# Mutating an antibody Fv against an Empedobacter T9SS type B sorting domain-containing protein

Target, the T9SS type B sorting domain-containing protein from Empedobacter (possibly a single domain of it): MSKFLTAYPNAVIEIYDRFEKNVKTITQADQFIWDGRIRGKSVPTDNYWYVIKLNDEQTKSGSILIKIR

Starting Fv, with heavy (HC) and light (LC) chains each numbered sequentially: VH: EVQLVESGGGLVRPGRSLRLSCTVSGFTFSFYAMSWVRQAPGKGLEWISFIGSEAYDYTKEYAASVKGRFTISRDDSKNIAYLQMNSLKTEDTAVYYCTRANLFLSGGRLGYLMDVWGQGTTVTVSS VL: DIQMTQSPSSLSASVGDRVTITCRTSQDISTSLAWYQQKPGKAPKLLIFDADELETGVPSRFSGSGSGTVFTLTISSLQPEDFAAYYCQQFRRFPWTFGQGTRLEIK

Predicted structure:
Amino acid sequence: MSKFLTAYPNAVIEIYDRFEKNVKTITQADQFIWDGRIRGKSVPTDNYWYVIKLNDEQTKSGSILIKIR
Amino acid sequence: EVQLVESGGGLVRPGRSLRLSCTVSGFTFSFYAMSWVRQAPGKGLEWISFIGSEAYDYTKEYAASVKGRFTISRDDSKNIAYLQMNSLKTEDTAVYYCTRANLFLSGGRLGYLMDVWGQGTTVTVSS
Amino acid sequence: DIQMTQSPSSLSASVGDRVTITCRTSQDISTSLAWYQQKPGKAPKLLIFDADELETGVPSRFSGSGSGTVFTLTISSLQPEDFAAYYCQQFRRFPWTFGQGTRLEIK
Repeated sequence: MSKFLTAYPNAVIEIYDRFEKNVKTITQADQFIWDGRIRGKSVPTDNYWYVIKLNDEQTKSGSILIKIR
Repeated sequence: EVQLVESGGGLVRPGRSLRLSCTVSGFTFSFYAMSWVRQAPGKGLEWISFIGSEAYDYTKEYAASVKGRFTISRDDSKNIAYLQMNSLKTEDTAVYYCTRANLFLSGGRLGYLMDVWGQGTTVTVSS
Repeated sequence: DIQMTQSPSSLSASVGDRVTITCRTSQDISTSLAWYQQKPGKAPKLLIFDADELETGVPSRFSGSGSGTVFTLTISSLQPEDFAAYYCQQFRRFPWTFGQGTRLEIK
């Protein structure tokens, strides 16, 4: 994931929970890395959705199950 | 309600072709990868093919037993995945299941889980 | 390719018994292992993913454990509806591979 995004330095990754609430936004400032924690707490094991805004015209979206061990 | 419905199975002679369809509903199809798994009569499960979601540019994988003969594809606008089966052999006789493959992240590793299965369609390849 | 070997290949047990099925892999797959249940004439159903995580709706009598190359599926108190075939599957790398299956019969 992160190597692909080096071609898109302005990319923004948004993670949404099952209630369609944005729970995390990840950018180049984060080096496109996220430890699965929000305010120090691991997110619940659940299905989430990602939206990757590569630039103003290109967006990739999908489902993701996340489990933090 | 999430559903996968396979169709297109039947009896064909060796060397012929057949196309299976998997019609999906109840979820956003373009968000998920898809896979095909088959089961020969009285035998276990064999994974045969995979196609990634739109986000993964529809990348494809095949088991060695079908590579070069089978082609997986999808049409997200129609909610259908396909398996084109060419040069069929008697050992291709099986029930063919389509599966939804959900992207899974654990411990920094990505993988896929076949979390929803269709009920299958039967393909018989016989002289 | 990663070979998967289940043991036993078949067994009979009584309602209420504890049953354990073992899956061994030819290579280290960390926790990238799933278990499926297949009842006669039906499609497989995902029971456990990532070695030990129960899929939604799966009864708590099912549990999984293991890491690396040895994994177990345990049914703590066998019920009549647990008569089925059980398959382990690795999703660590393509080609995905299944164990040969374990057929569980209820006495």

Every structure and outcome here is a computed prediction, with no lab measurement behind it.

## Trial 1: LC p.Thr31Ser, p.Asp50His and p.Asp52Glu

Introduced together, LC p.Thr31Ser, p.Asp50His and p.Asp52Glu are a predicted setback for binding. In the starting design, LC Thr31 in CDR-L1 rests against target Arg69, while LC Asp50 and Asp52 in CDR-L2 each form salt bridges with target Lys67 and Arg69. The variant cannot be placed reliably, so its contacts are unknown. Removing an acid beside these basic residues is one plausible cost. The starting design remains the running best.

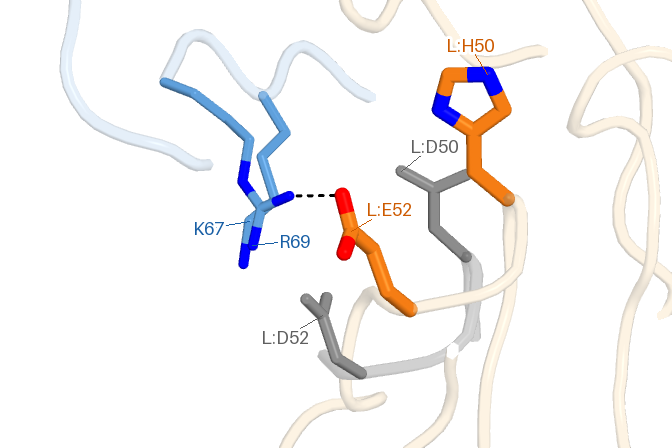
LC p.Asp50His and p.Asp52Glu near target Lys67 and Arg69, with old side chains gray, new ones orange and target residues blue. In every panel, a dashed line is a polar contact in that particular model; the text follows the consensus of the predictions, so the two can differ.

## Trial 2: HC p.Leu110Val and LC p.Asp50Gln

The HC p.Leu110Val and LC p.Asp50Gln variant, set against the running best, is predicted to bind much more weakly. HC Leu110 in CDR-H3 only grazes target Ile64, whereas LC Asp50 has its salt bridges and a backbone hydrogen bond to target Arg69. Neutral glutamine cannot form salt bridges, a likely explanation, though no trustworthy pose confirms it. Both mutations are dropped.

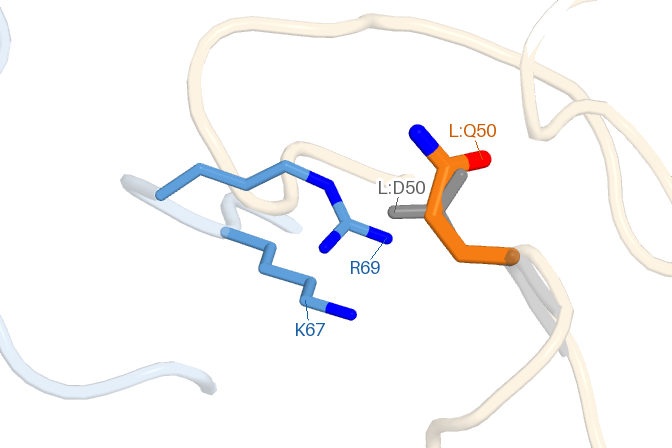
LC p.Asp50Gln near target Lys67 and Arg69, with the variant overlaid on the earlier design's pose.

## Trial 3: HC p.Leu105Ser and p.Leu113Ala

If HC p.Leu105Ser and p.Leu113Ala are applied, binding is expected to go down. HC Leu105 in CDR-H3 lies against target Ile64 and pairs its backbone with target Leu65 and Lys67; HC Leu113 just brushes target Leu65. The new arrangement is uncertain, but smaller side chains probably leave this hydrophobic strand less covered. Both leucines stay.

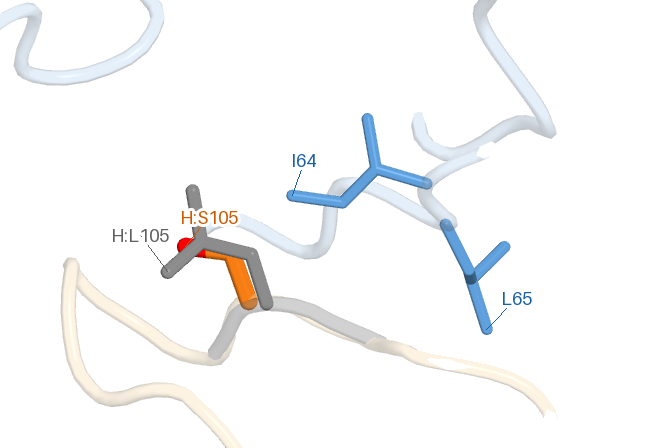
HC p.Leu105Ser beside target Ile64 and Leu65.

## Trial 4: HC p.Tyr56Ile and p.Asn102Gly

Think of HC p.Tyr56Ile with p.Asn102Gly as a predicted downgrade to binding. HC Tyr56 in CDR-H2 has only glancing contact with target Met1 and Tyr50, but HC Asn102 in CDR-H3 hydrogen-bonds to target Asn47 and Ser63. Glycine has no side chain for such bonds and may loosen the loop, although the variant's position is unresolved. The running best stands.

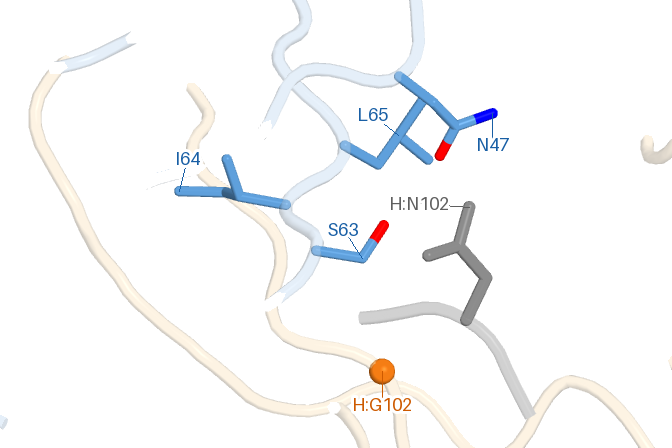
HC p.Asn102Gly with target Asn47, Ser63, Ile64 and Leu65.

## Trial 5: HC p.Phe31Tyr and p.Gly107Asp

The predicted effect of HC p.Phe31Tyr and p.Gly107Asp on binding is strongly favorable. In CDR-H1, HC Tyr31 retains phenylalanine's packing against target Trp49, Ser61 and Gly62, and its backbone bond with target Ser63. In CDR-H3, HC Gly107 hardly reached target Lys67; the aspartate now sits against target Arg69, forms a salt bridge with it and hydrogen-bonds to its backbone. HC Leu105 also gains contact with target Ile66.

An extra acid plausibly suits the target's basic tail, though neither mutation is tested alone. This variant becomes the running best.

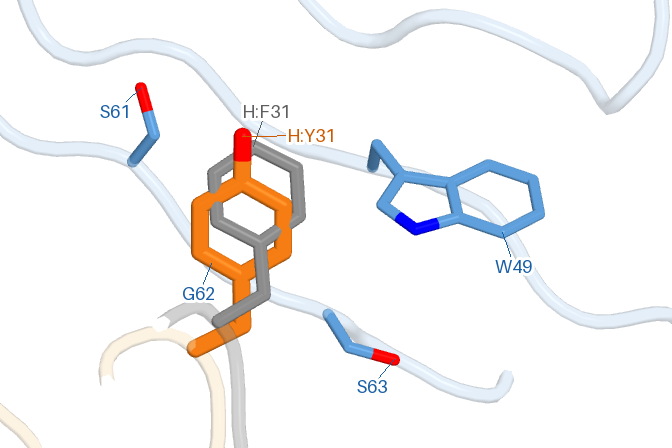
HC p.Phe31Tyr with target Trp49, Ser61, Gly62 and Ser63.

## Trial 6: HC p.Glu54Tyr and LC p.Asp52Gln

The modelled interface after HC p.Glu54Tyr and LC p.Asp52Gln is plausibly far less stable. HC Glu54 in CDR-H2 has a backbone hydrogen bond to target Lys60, and LC Asp52 pairs with target Lys67 and Arg69. Both mutations remove negative charge near basic residues, which may explain the drop, but no dependable pose emerges. Neither is carried forward.

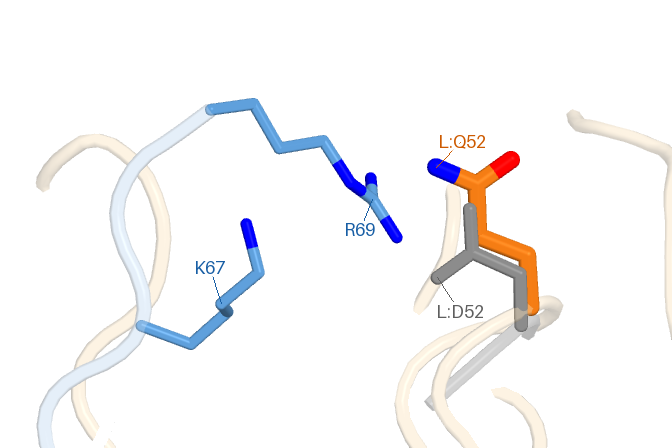
LC p.Asp52Gln near target Lys67 and Arg69.

## Trial 7: HC p.Asn102Asp and LC p.Asp52Asn

Introduced into this binder, HC p.Asn102Asp and LC p.Asp52Asn are a large predicted setback for binding. Net charge and side-chain sizes are preserved. However, LC position 52 can no longer form salt bridges, and HC position 102 trades an amide for a charge beside neutral target Asn47 and Ser63. The new contacts cannot be established, but where a charge sits appears to matter. Both are discarded.

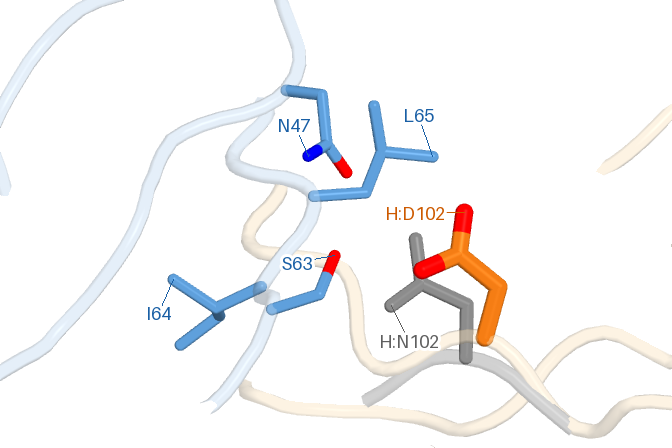
HC p.Asn102Asp with target Asn47, Ser63, Ile64 and Leu65, the variant superimposed on the earlier design's pose.

## Trial 8: HC p.Tyr31Asn and p.Asn102Val

The HC p.Tyr31Asn and p.Asn102Val variant is computed to be a much weaker binder than the running best. HC Asn31 keeps the backbone bond with target Ser63 and contact with target Gly62, but loses target Trp49 and Ser61. HC Val102 touches target Ser63 without the former hydrogen bonds to it and target Asn47. Lost ring packing and lost polar bonds could each contribute. The running best is unchanged.

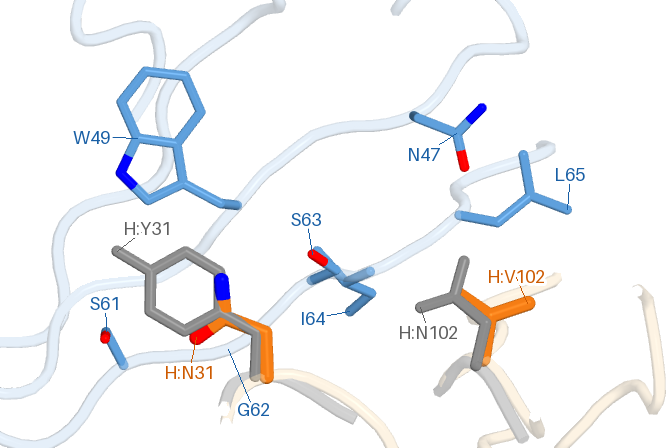
HC p.Tyr31Asn and p.Asn102Val with target Asn47, Trp49 and Ser61 through Leu65.

## Trial 9: HC p.Leu113Gly and LC p.Glu53Asn

If HC p.Leu113Gly and LC p.Glu53Asn are applied, predicted binding falls sharply. LC Glu53 in CDR-L2 lies along target Lys67 and forms a salt bridge that asparagine cannot reproduce. HC Leu113 makes little target contact, but glycine there might unsettle CDR-H3. With no reliable placement of the variant, both explanations are tentative. The pair is dropped.

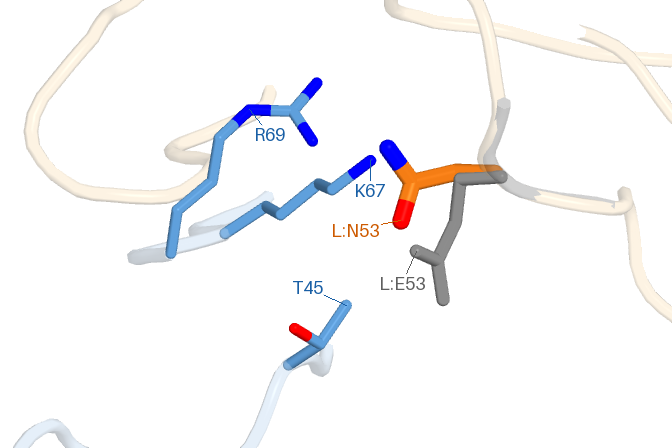
LC p.Glu53Asn near target Thr45, Lys67 and Arg69, with the variant overlaid on the earlier design's pose.

## Trial 10: HC p.Glu54Gly and p.Leu103Val

Think of HC p.Glu54Gly with p.Leu103Val as a downgrade to modelled binding. HC Gly54 keeps the backbone bond to target Lys60. In CDR-H3, HC Val103, like leucine, contacts target Ile64 and pairs its backbone with target Leu65. These unchanged contacts do not explain the decline, and neither mutation is kept.

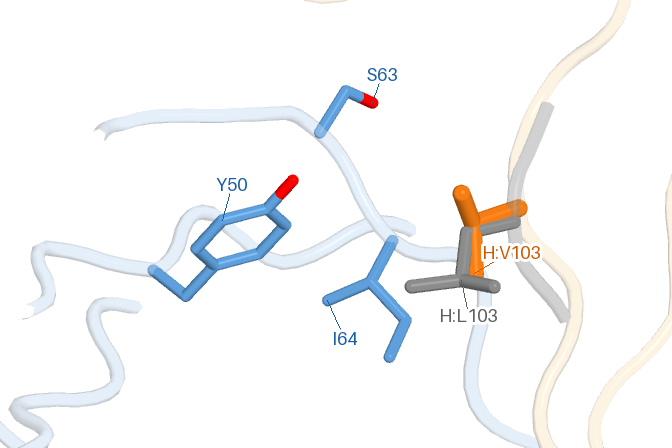
HC p.Leu103Val with target Tyr50, Ser63 and Ile64.

## Trial 11: HC p.Leu105Val and p.Ser106Trp

The computed effect of HC p.Leu105Val and p.Ser106Trp on binding is strongly detrimental. HC Val105 retains the backbone pairing and contact with target Ile64, but no longer reaches target Ile66. HC Trp106 leans on target Lys67, which serine only skimmed, while HC Asp107 loses its hydrogen bond to the target Arg69 backbone. Valine may be too short, and the bulky indole may displace its neighbor. Both are set aside.

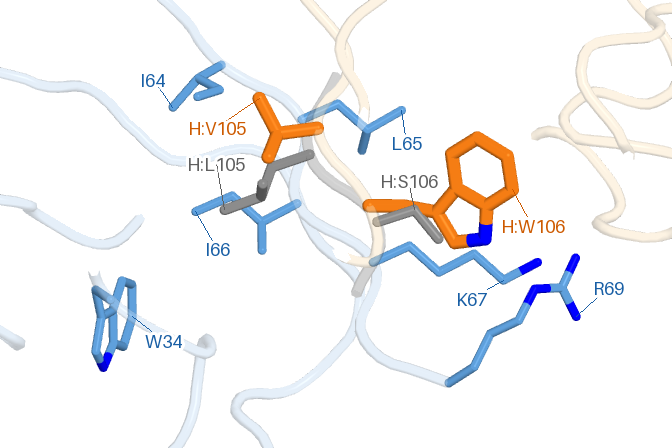
HC p.Leu105Val and p.Ser106Trp with target Trp34, Ile64 through Lys67, and Arg69.

## Trial 12: HC p.Phe104Met and p.Asp107Trp

The predicted interface after HC p.Phe104Met and p.Asp107Trp is plausibly less stable. HC Phe104 in CDR-H3 contacts target Leu65 and Lys67; methionine keeps only Leu65. HC Trp107 still rests on target Arg69, but without aspartate's salt bridge or hydrogen bond. Packing alone seems a poor substitute for those polar interactions, though the two mutations are not separated. The running best holds.

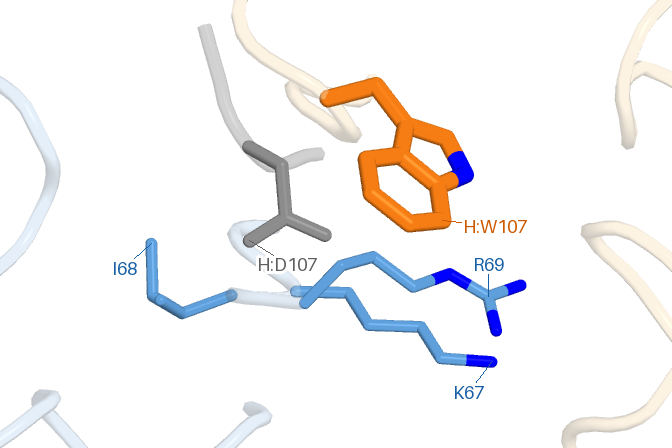
HC p.Asp107Trp with target Lys67, Ile68 and Arg69.

## Trial 13: HC p.Ser53Asn and p.Phe104Leu

Introduced into this binder, HC p.Ser53Asn and p.Phe104Leu are a predicted improvement for binding. In CDR-H2, HC Asn53 hydrogen-bonds to target Tyr50, which the shorter serine scarcely touched. HC Leu104 keeps target Leu65 and gives up target Lys67. Elsewhere, HC Asp107 gains a backbone pairing with target Lys67 and LC Thr31 a hydrogen bond to target Arg69, while HC Asp57 loses its salt bridge with target Lys60.

The new bonds apparently outweigh the losses, and an aromatic ring seems unnecessary at HC position 104. Both mutations enter the running best.

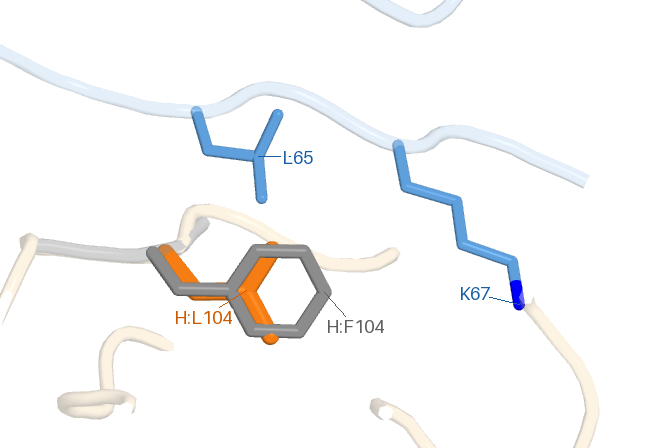
HC p.Phe104Leu beside target Leu65 and Lys67.

## Trial 14: HC p.Leu103Phe and LC p.Glu53Gln

The HC p.Leu103Phe and LC p.Glu53Gln variant, set against the running best, is a weaker predicted binder. HC Phe103 repeats leucine's contacts with target Ile64 and Leu65, adding none. LC Gln53 still lies against target Lys67 but loses the salt bridge. That is the clearest change and a plausible cause, although the ring may also fit less well. Neither is retained.

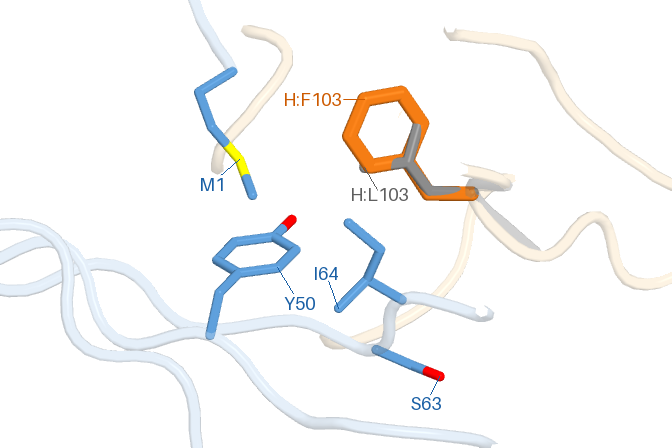
HC p.Leu103Phe with target Met1, Tyr50, Ser63 and Ile64.

## Trial 15: HC p.Tyr31Asp and p.Asp107Arg

If HC p.Tyr31Asp and p.Asp107Arg are applied, binding is predicted to drop steeply. HC Asp31 keeps target Gly62 and Ser63 but, like asparagine earlier, loses target Trp49 and Ser61. HC Arg107 loses every contact with target Arg69 and only grazes target Lys67. LC Thr31 also lets go of target Arg69, and LC Asp50 loses its backbone bond there. Charge repulsion may push the tail away, compounding the loss of the ring. Both mutations are discarded.

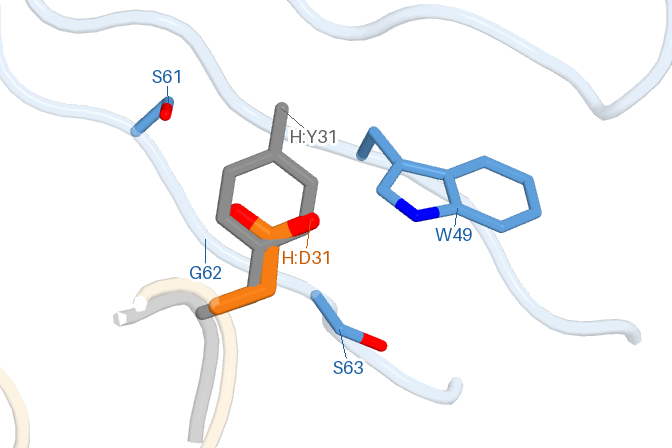
HC p.Tyr31Asp with target Trp49, Ser61, Gly62 and Ser63.

## Trial 16: HC p.Leu103Val and p.Leu104Met

Think of HC p.Leu103Val with p.Leu104Met as an expected downgrade to binding. Both positions keep their contacts, HC 103 with target Ile64 and Leu65, and HC 104 with target Leu65, so the contacts offer no explanation. Each substitution has now appeared in two unfavorable pairs, hinting that leucine's shape fits better. The leucines remain.

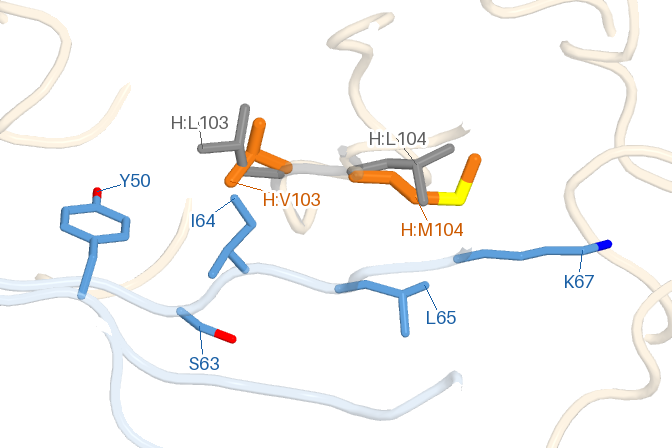
HC p.Leu103Val and p.Leu104Met with target Tyr50, Ser63, Ile64, Leu65 and Lys67.

## Trial 17: HC p.Glu54Asp, p.Tyr56Asp and p.Ser106Thr

The predicted effect of HC p.Glu54Asp, p.Tyr56Asp and p.Ser106Thr on binding is favorable. By this stage HC Glu54 packs and forms a salt bridge with target Lys60, and aspartate preserves both. HC Asp56 gives up tyrosine's contact with target Met1 and finds no lasting partner. HC Thr106 hydrogen-bonds to the target Lys67 backbone, where serine made only slight contact.

HC Asp107 shifts its salt bridge from target Arg69 to Arg37 and gains contact with target Ile68, while losing its backbone pairing with target Lys67. A better-seated loop tip may explain the gain, but no single mutation can be credited. All three are carried forward.

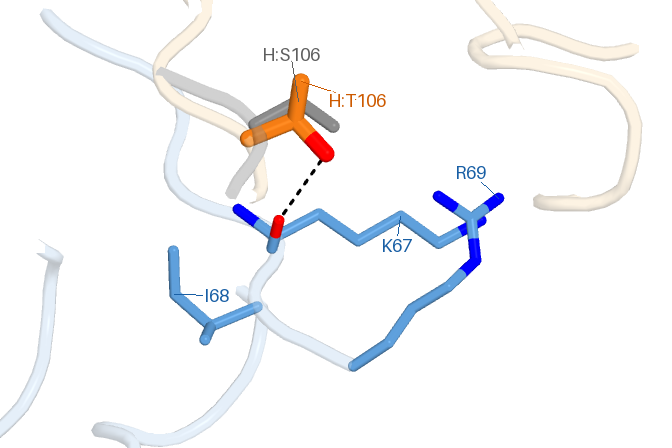
HC p.Ser106Thr with target Lys67, Ile68 and Arg69.

## The resulting design

The overall best is the trial 17 variant: VH: EVQLVESGGGLVRPGRSLRLSCTVSGFTFSYYAMSWVRQAPGKGLEWISFIGNDADDYTKEYAASVKGRFTISRDDSKNIAYLQMNSLKTEDTAVYYCTRANLLLTDGRLGYLMDVWGQGTTVTVSS VL: DIQMTQSPSSLSASVGDRVTITCRTSQDISTSLAWYQQKPGKAPKLLIFDADELETGVPSRFSGSGSGTVFTLTISSLQPEDFAAYYCQQFRRFPWTFGQGTRLEIK

It carries HC p.Phe31Tyr, p.Ser53Asn, p.Glu54Asp, p.Tyr56Asp, p.Phe104Leu, p.Ser106Thr and p.Gly107Asp, with the LC unchanged. Its interface is modelled with confidence, and its predicted binding is far better than that of the starting design.

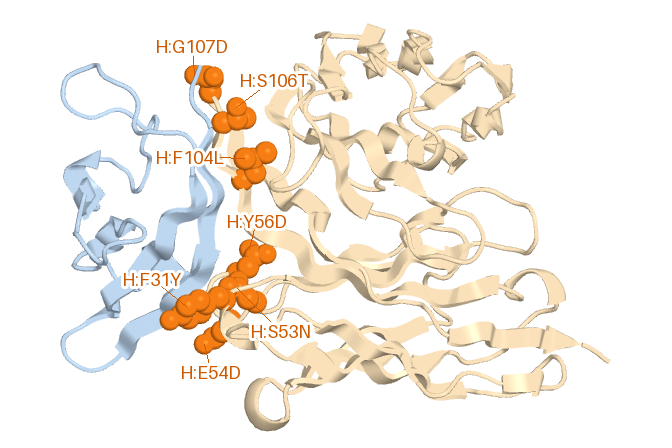
The whole final complex, with the target pale blue, the binder pale orange and side chains that differ from the start as orange spheres.

## What this target wants from a binder

Because mutations always come in groups, preferences at single positions are inferences. The predictions favor backbone pairing along the target strand from Ser63 to Lys67. Leucines at HC 103 to 105 cover target Ile64, Leu65 and Ile66, helped by LC Phe49. An aromatic ring at HC 31 covers target Trp49, Ser61 and Gly62.

Neutral hydrogen-bonding side chains suit the polar spots: HC Asn102 for target Asn47 and Ser63, HC Tyr32 for target Ser63, HC Asn53 for target Tyr50, and HC Thr106 for the target Lys67 backbone.

The predictions also favor acids facing the target's basic residues. LC Asp50, Asp52 and Glu53 gather around target Lys67 and Arg69, HC Asp107 sits by target Arg37 and Arg69, and HC Asp54 meets target Lys60.

They disfavor neutralizing those acids, placing a positive charge at HC 107 or a bulky ring at HC 106, replacing HC Asn102, and shrinking the side chains at HC 31 or 105.